Designing a minibinder against an ImmA/IrrE family metallo-endopeptidase

The target was an ImmA/IrrE family metallo-endopeptidase from Zhihengliuella. The site considered here comprised several of its beta strands, the neighboring loops and a small stretch of helix.

Target sequence: MLVKEAAKLDAEQVLNTYWDGNFPVDVNGIAKKMGVEVFDSILASDISGYIVKRPGEPAEIHVATDHVPTRKRFTVAHELGHFVERTTRAGDDDFGYVEKRGGKRTLQEFYADEFAGHVLMPQKDVDKMGREGKKPFEMAKAFGVSLDAMMVRLRRLHADA

The starting design was a minibinder of 63 residues: MLKKVTPEQLEKLKQIAKDYADASKAEFEKEVSKVVGPAEIRFLDANPFGNPAQWSVVVKKIK

Predicted structure:
Amino acid sequence: MLVKEAAKLDAEQVLNTYWDGNFPVDVNGIAKKMGVEVFDSILASDISGYIVKRPGEPAEIHVATDHVPTRKRFTVAHELGHFVERTTRAGDDDFGYVEKRGGKRTLQEFYADEFAGHVLMPQKDVDKMGREGKKPFEMAKAFGVSLDAMMVRLRRLHADA
Amino acid sequence: MLKKVTPEQLEKLKQIAKDYADASKAEFEKEVSKVVGPAEIRFLDANPFGNPAQWSVVVKKIK
Repeated sequence: MLVKEAAKLDAEQVLNTYWDGNFPVDVNGIAKKMGVEVFDSILASDISGYIVKRPGEPAEIHVATDHVPTRKRFTVAHELGHFVERTTRAGDDDFGYVEKRGGKRTLQEFYADEFAGHVLMPQKDVDKMGREGKKPFEMAKAFGVSLDAMMVRLRRLHADA
Repeated sequence: MLKKVTPEQLEKLKQIAKDYADASKAEFEKEVSKVVGPAEIRFLDANPFGNPAQWSVVVKKIK
């Protein structure tokens, strides 16, 4: 199974299980339902967030307290991607990921970005808004994402069509 | 270059590493408290994916 296909399936399963169906997608609420704790924290200036999981303890997601809400929401969704990949596919309960500017582009990072896109901007709802004639900036507002993230999502979905 | 470490040397090295980590944490907490008073600190250990150890100061838990 390709990494991008795995991320899509896993995101859809998470949404089917934990999402209340409202936009913007409540990623903090989804994290809570999955037993993952979320914190606003002061981090080093080049770090947007991290996730840590210790055996026998809830996973913790920390996001940079001074980031704008759309960036925080993407960071939470991205770290949930790491949580799902590690716990569901790898069976790992002892891990950590730090989101540093200029960090290496690994398969795990690619998975987590794909996962975040599918969670925050579900394909069926992007398609529906497109049929309704919504412009990209209108979609971005509805999904609670940056215009840049929305444009990346749209380009990726058109490439797959 | 260390070619062989005796069991006694290994235990001493483990204690040195622990003492340094504890002192580093205490110093970070001390410096943070000078700025904001008592604060909740998190430490993320280095991990096998190459991320270095990180300190963070919790601002709030999201409910």

All structures were computed models of the two proteins together, and every outcome was a prediction drawn from them, with nothing measured. Each candidate was made from the best design so far and compared with it. The starting design could not be placed reliably on the target.

The first candidate, Arg42Phe in the binder's first strand, scored below the starting design. It exchanged a flexible, positively charged side chain for an aromatic ring. Neither version had a dependable position on the target, so no contact could explain the decline.

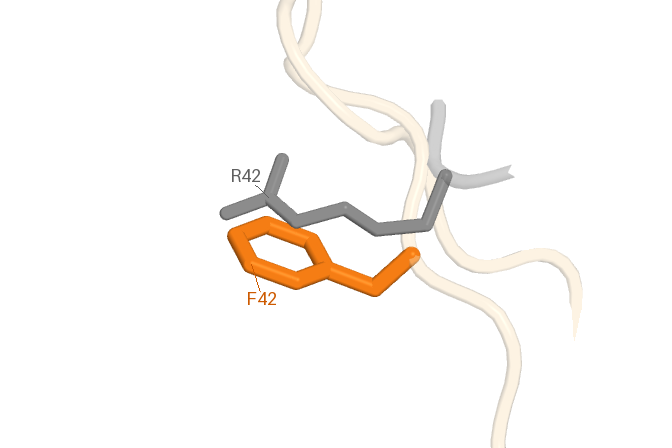
Arg42Phe, with the old binder laid onto the new pose and no target residue near enough to draw; close-ups show the old side chain in gray, the new one in orange and target residues in blue. These views use one predicted model apiece and draw its polar contacts as dashes; the text follows the consensus of the predictions, so the two can differ.

Arg42Asn, which put a short, neutral amide at the same position, also scored below the start. The complex remained uncertain, leaving the cause unknown, and arginine was kept.

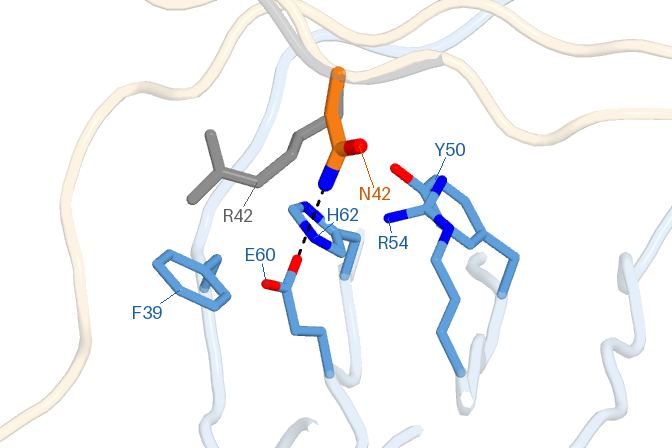
Arg42Asn, with target Phe39, Tyr50, Arg54, Glu60 and His62.

In the binder's second strand, Ser56Lys scored below the starting design. A small hydroxyl side chain gave way to a long, charged one, but neither model was secure enough to show whether size or charge mattered.

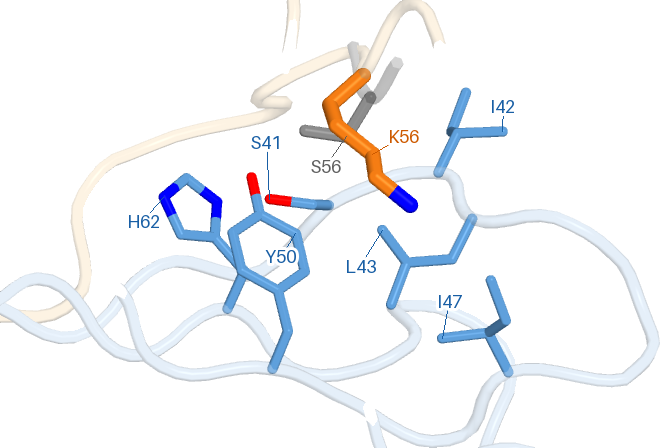
Ser56Lys, with target residues including Ile42, Tyr50 and His62.

Val58Ser, farther along that strand, scored below the start as well. Valine is nonpolar and generally suits beta strands better than serine does, although without a settled complex this was only a possible explanation.

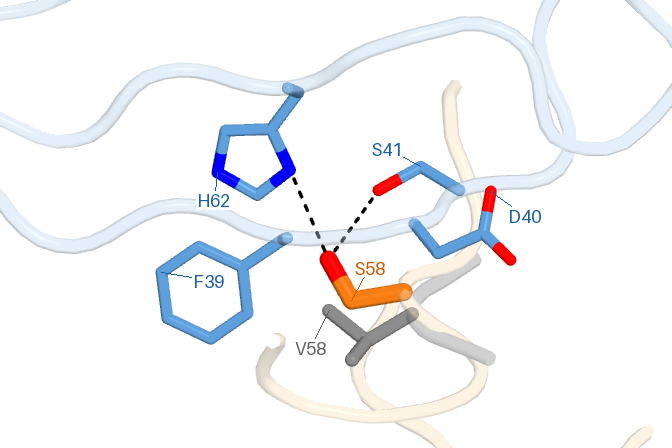
Val58Ser, with target Phe39, Asp40, Ser41 and His62.

Val58Phe enlarged the same side chain and likewise scored below the starting design. The binder's placement was still unresolved. Valine stayed, having fared better than both a small polar residue and a large nonpolar one.

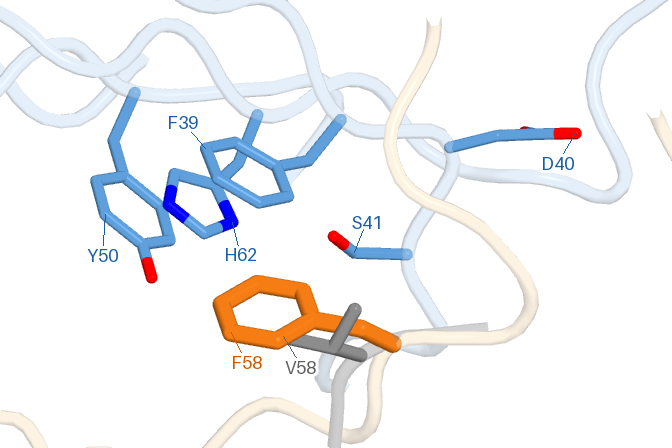
Val58Phe, with target residues including Phe39, Tyr50 and His62.

The loop substitution Asn47Asp scored about level with the start. It added a negative charge with little change in shape, left the docking uncertain, and was not carried forward.

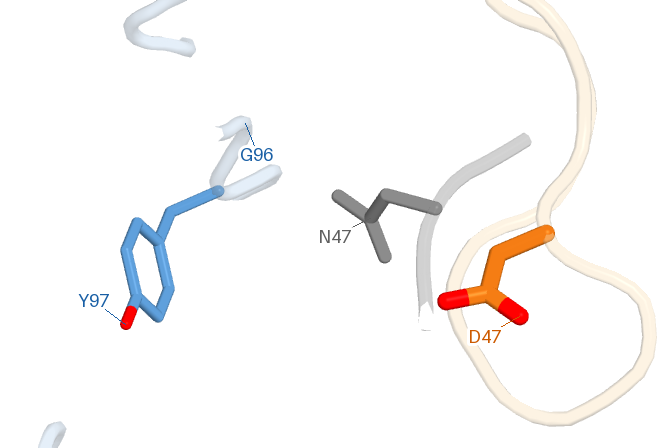
Asn47Asp, with target Gly96 and Tyr97.

Lys60Ala, in the second strand, scored far above the starting design and became the best design so far. The binder now took a well-defined position, with the backbone of Ala60 hydrogen-bonded to the backbone of target Asp40, as occurs between paired beta strands. Lysine has the same backbone groups, so this bond alone did not explain the gain. Removing a long, charged side chain may have let the strands come together more readily.

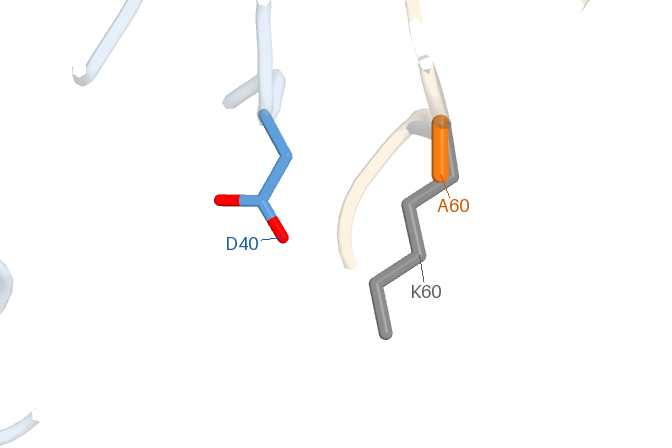
Lys60Ala, with target Asp40.

With Ala60 in place, Leu10Glu in the binder's first helix scored far below the best design so far. Leucine had rested against target Ile42 and Asp66, whereas the glutamate version could no longer be placed reliably. A carboxylate was probably ill suited to a spot between a nonpolar side chain and another negative charge.

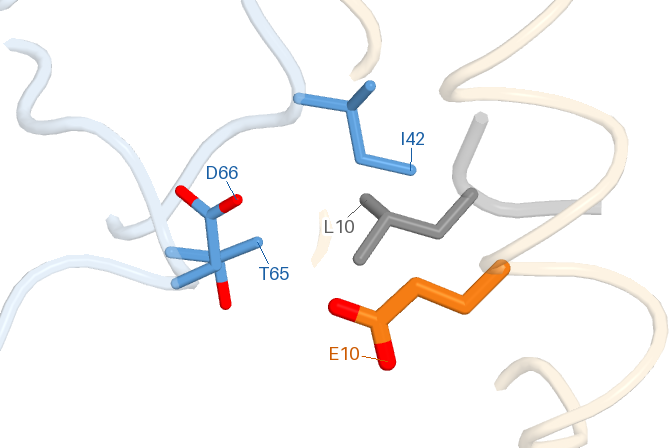
Leu10Glu, with target Ile42, Thr65 and Asp66.

Leu44Gln, in the first strand, also scored far below the best design so far. Leucine had nestled against target Tyr50, Val52 and Val98, a largely hydrophobic patch. Glutamine still met Tyr50 and Val52, but touched Gly96 in place of Val98. The likely costs were the lost valine contact and the partial burial of a polar amide on a surface offering little to replace its hydrogen bonds to water.

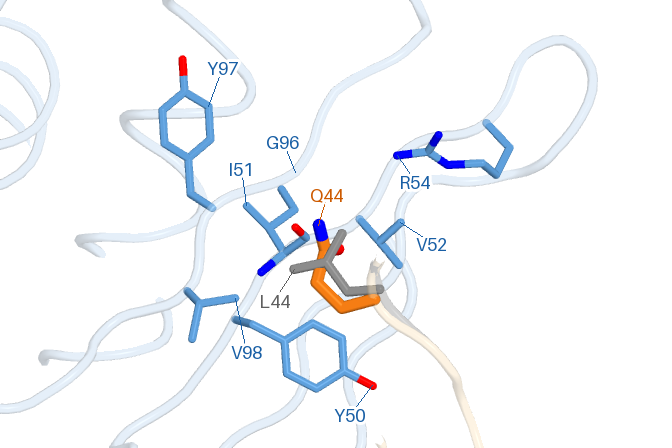
Leu44Gln, with target residues including Tyr50, Val52, Gly96 and Val98.

The candidate carrying Arg42Pro scored far below the best design so far. Arginine had formed a salt bridge with target Glu60 and lain against target His62, while proline made no lasting contact. Elsewhere, binder Asn47 lost its hydrogen bond to the backbone of target Gly96, and binder Phe49 gained contacts with target Asp94 and Phe95, which evidently did not compensate. Proline lacks both the charge and a backbone NH, so it may have disturbed the strand as well as removing the ion pair.

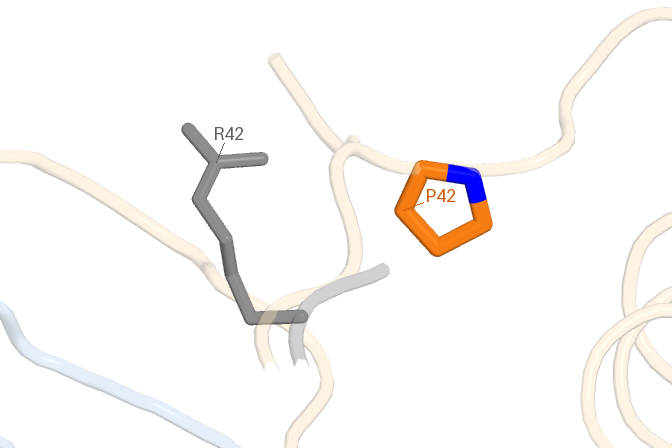
Arg42Pro, with the old binder laid onto the new pose and no target residue near enough to draw.

Ser56Phe scored far below the best design so far. Serine had sat against target Tyr50 and hydrogen-bonded to it, but with phenylalanine the complex became uncertain. The ring could not supply that bond and probably needed more room than the interface allowed.

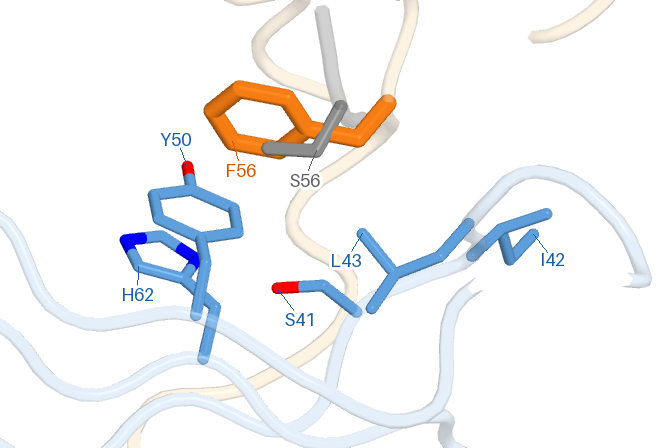
Ser56Phe, with target residues including Leu43, Tyr50 and His62.

Asp45His, in the loop after the first strand, scored far below the best design so far too. Aspartate had only grazed target Arg54, and histidine made fuller contact with it. However, binder Leu10 and Leu13 lost their contacts with target Ile42, and binder Lys14 no longer rested on target Ser45. The closer local fit appeared to come at the expense of the helix's seating.

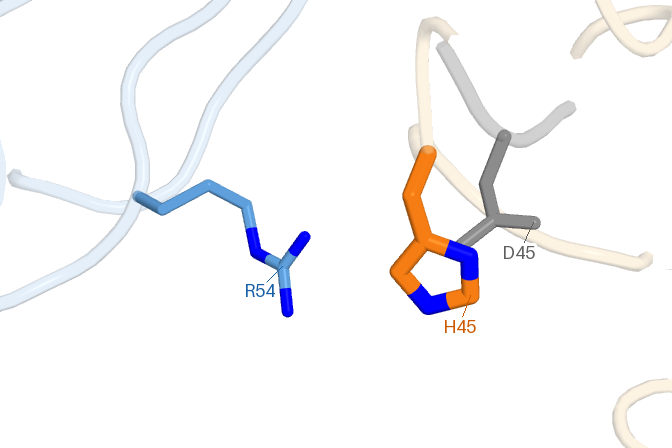
Asp45His, with target Arg54.

Leu10Val scored about the same as the best design so far and was not adopted. The shorter side chain still touched target Asp66 but no longer reached Ile42, and binder Ile62 lost a contact with target Asp40. Set beside the glutamate result, this suggested that nonpolar character mattered more than reach at position 10.

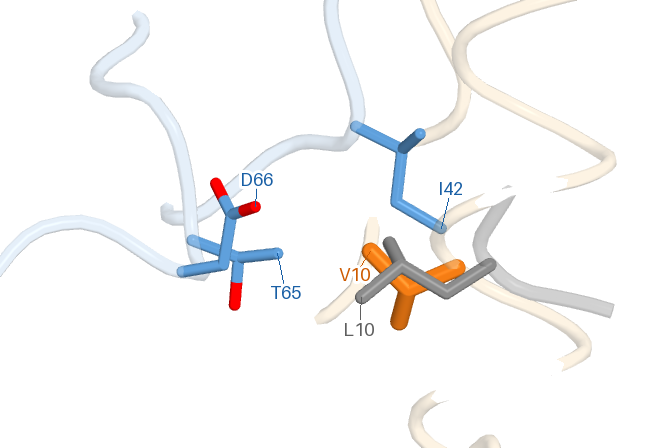
Leu10Val, with target Ile42, Thr65 and Asp66.

Leu44Met scored above the best design so far and was carried forward with Ala60. Methionine kept leucine's contacts with target Tyr50, Val52 and Val98 and added Gly96. Other binder residues gained too: Arg42 met target Phe39, Pro52 met target Val98, and Ser56 formed a hydrogen bond to target His62. Glutamine had also reached Gly96, so that contact alone was an unlikely cause. More plausibly, a flexible, nonpolar chain covered the whole patch while letting its neighbors settle closer.

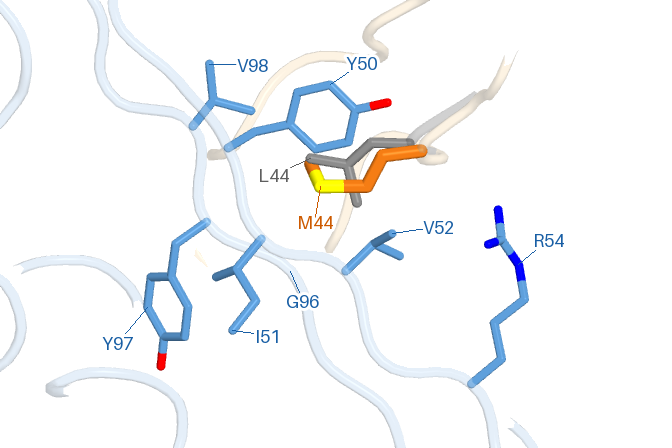
Leu44Met, with target residues including Tyr50, Val52, Gly96 and Val98.

On this new background, Asp45Pro scored far below the best design so far. Aspartate's contact with target Arg54 had been marginal, yet the proline version had no trustworthy placement at all. Together with the histidine result, this suggested that aspartate supported the loop's shape or supplied a useful negative charge near the arginine.

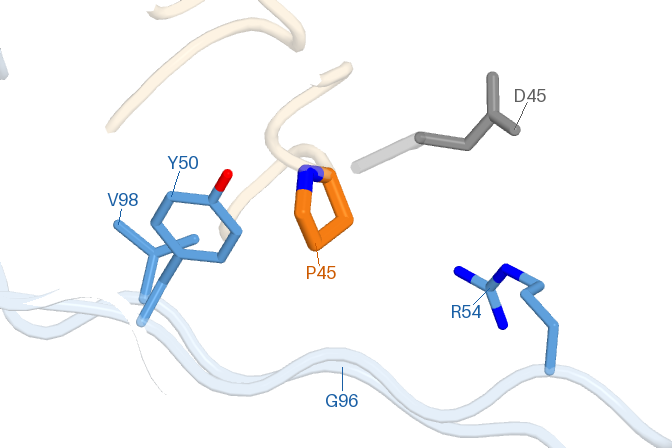
Asp45Pro, with target Tyr50, Arg54, Gly96 and Val98.

Ser56Leu also scored far below the best design so far. Serine had by now been hydrogen-bonding to both target Tyr50 and His62, and with leucine the binder lost its defined position. Lysine, phenylalanine and leucine are all larger than serine and all lack its hydroxyl, so crowding and lost hydrogen bonding remained equally possible explanations.

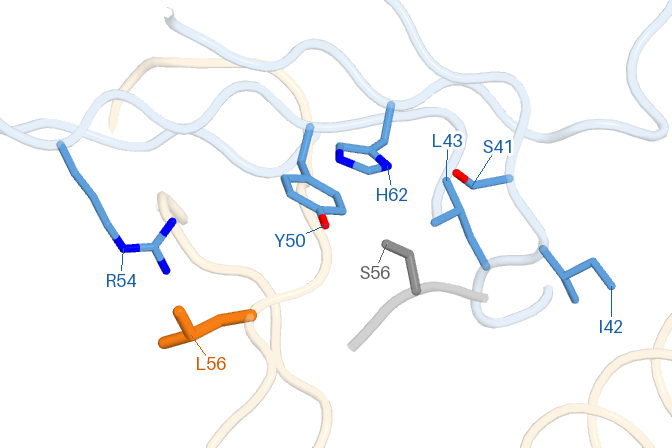
Ser56Leu, with the variant laid onto the earlier design's pose and target residues including Tyr50 and His62.

Phe43Arg, in the first strand, scored above the best design so far and was kept. Both residues hydrogen-bonded to target Arg54 through their backbone, and the contact gained was between binder Met44 and target Tyr97. Arginine may have suited an exposed position better or shifted its neighbor slightly, but the contacts did not establish the reason.

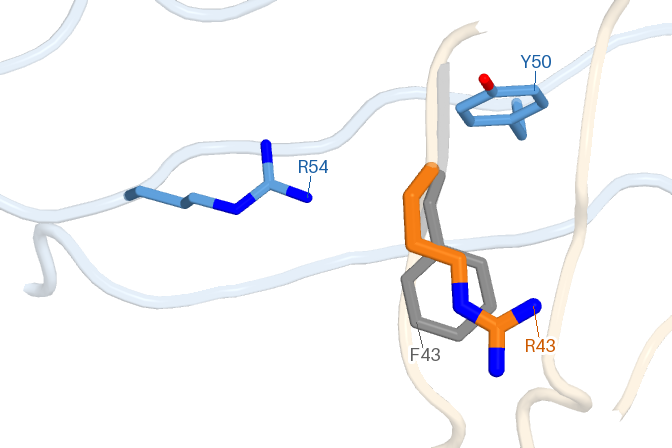
Phe43Arg, with target Tyr50 and Arg54.

The best design overall combined Lys60Ala, Leu44Met and Phe43Arg. It scored far above the start, and its interface was predicted with confidence.

Final sequence: MLKKVTPEQLEKLKQIAKDYADASKAEFEKEVSKVVGPAEIRRMDANPFGNPAQWSVVVAKIK

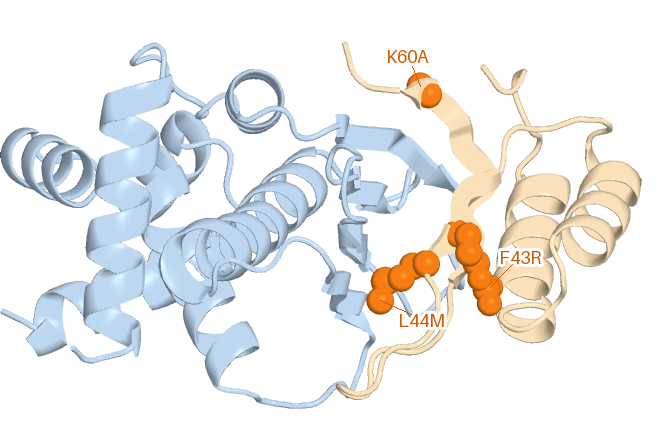
The whole final complex, with the target in pale blue, the binder in pale orange and the side chains that differ from the start as orange spheres.

For this target, the predictions favored a binder that paired backbone to backbone with it. Binder Val57 bonded in this way to target Ile42, Val59 and Ala60 to target Asp40, and Ile62 to target Val38. Alanine was strongly preferred to lysine at position 60. Along the same strand, binder Val58 lay against target Phe39 and binder Lys61 formed a salt bridge with target Glu37. Position 56 was best served by a small serine able to hydrogen-bond to target Tyr50 and His62.

In the first strand, the predictions favored arginine at 42 opposite target Glu60, arginine over phenylalanine at 43, and a flexible, nonpolar methionine at 44 across target Tyr50, Val52 and Gly96 through Val98. In the helix, they favored leucine or valine at 10, near target Ile42 and Asp66. The changes to avoid, according to the models, were a negative charge at 10, a polar amide at 44, bulky side chains at 56, proline at 42, and histidine or proline in place of Asp45. Weaker evidence, from uncertain complexes, also counted against phenylalanine or asparagine at 42 and serine or phenylalanine at 58.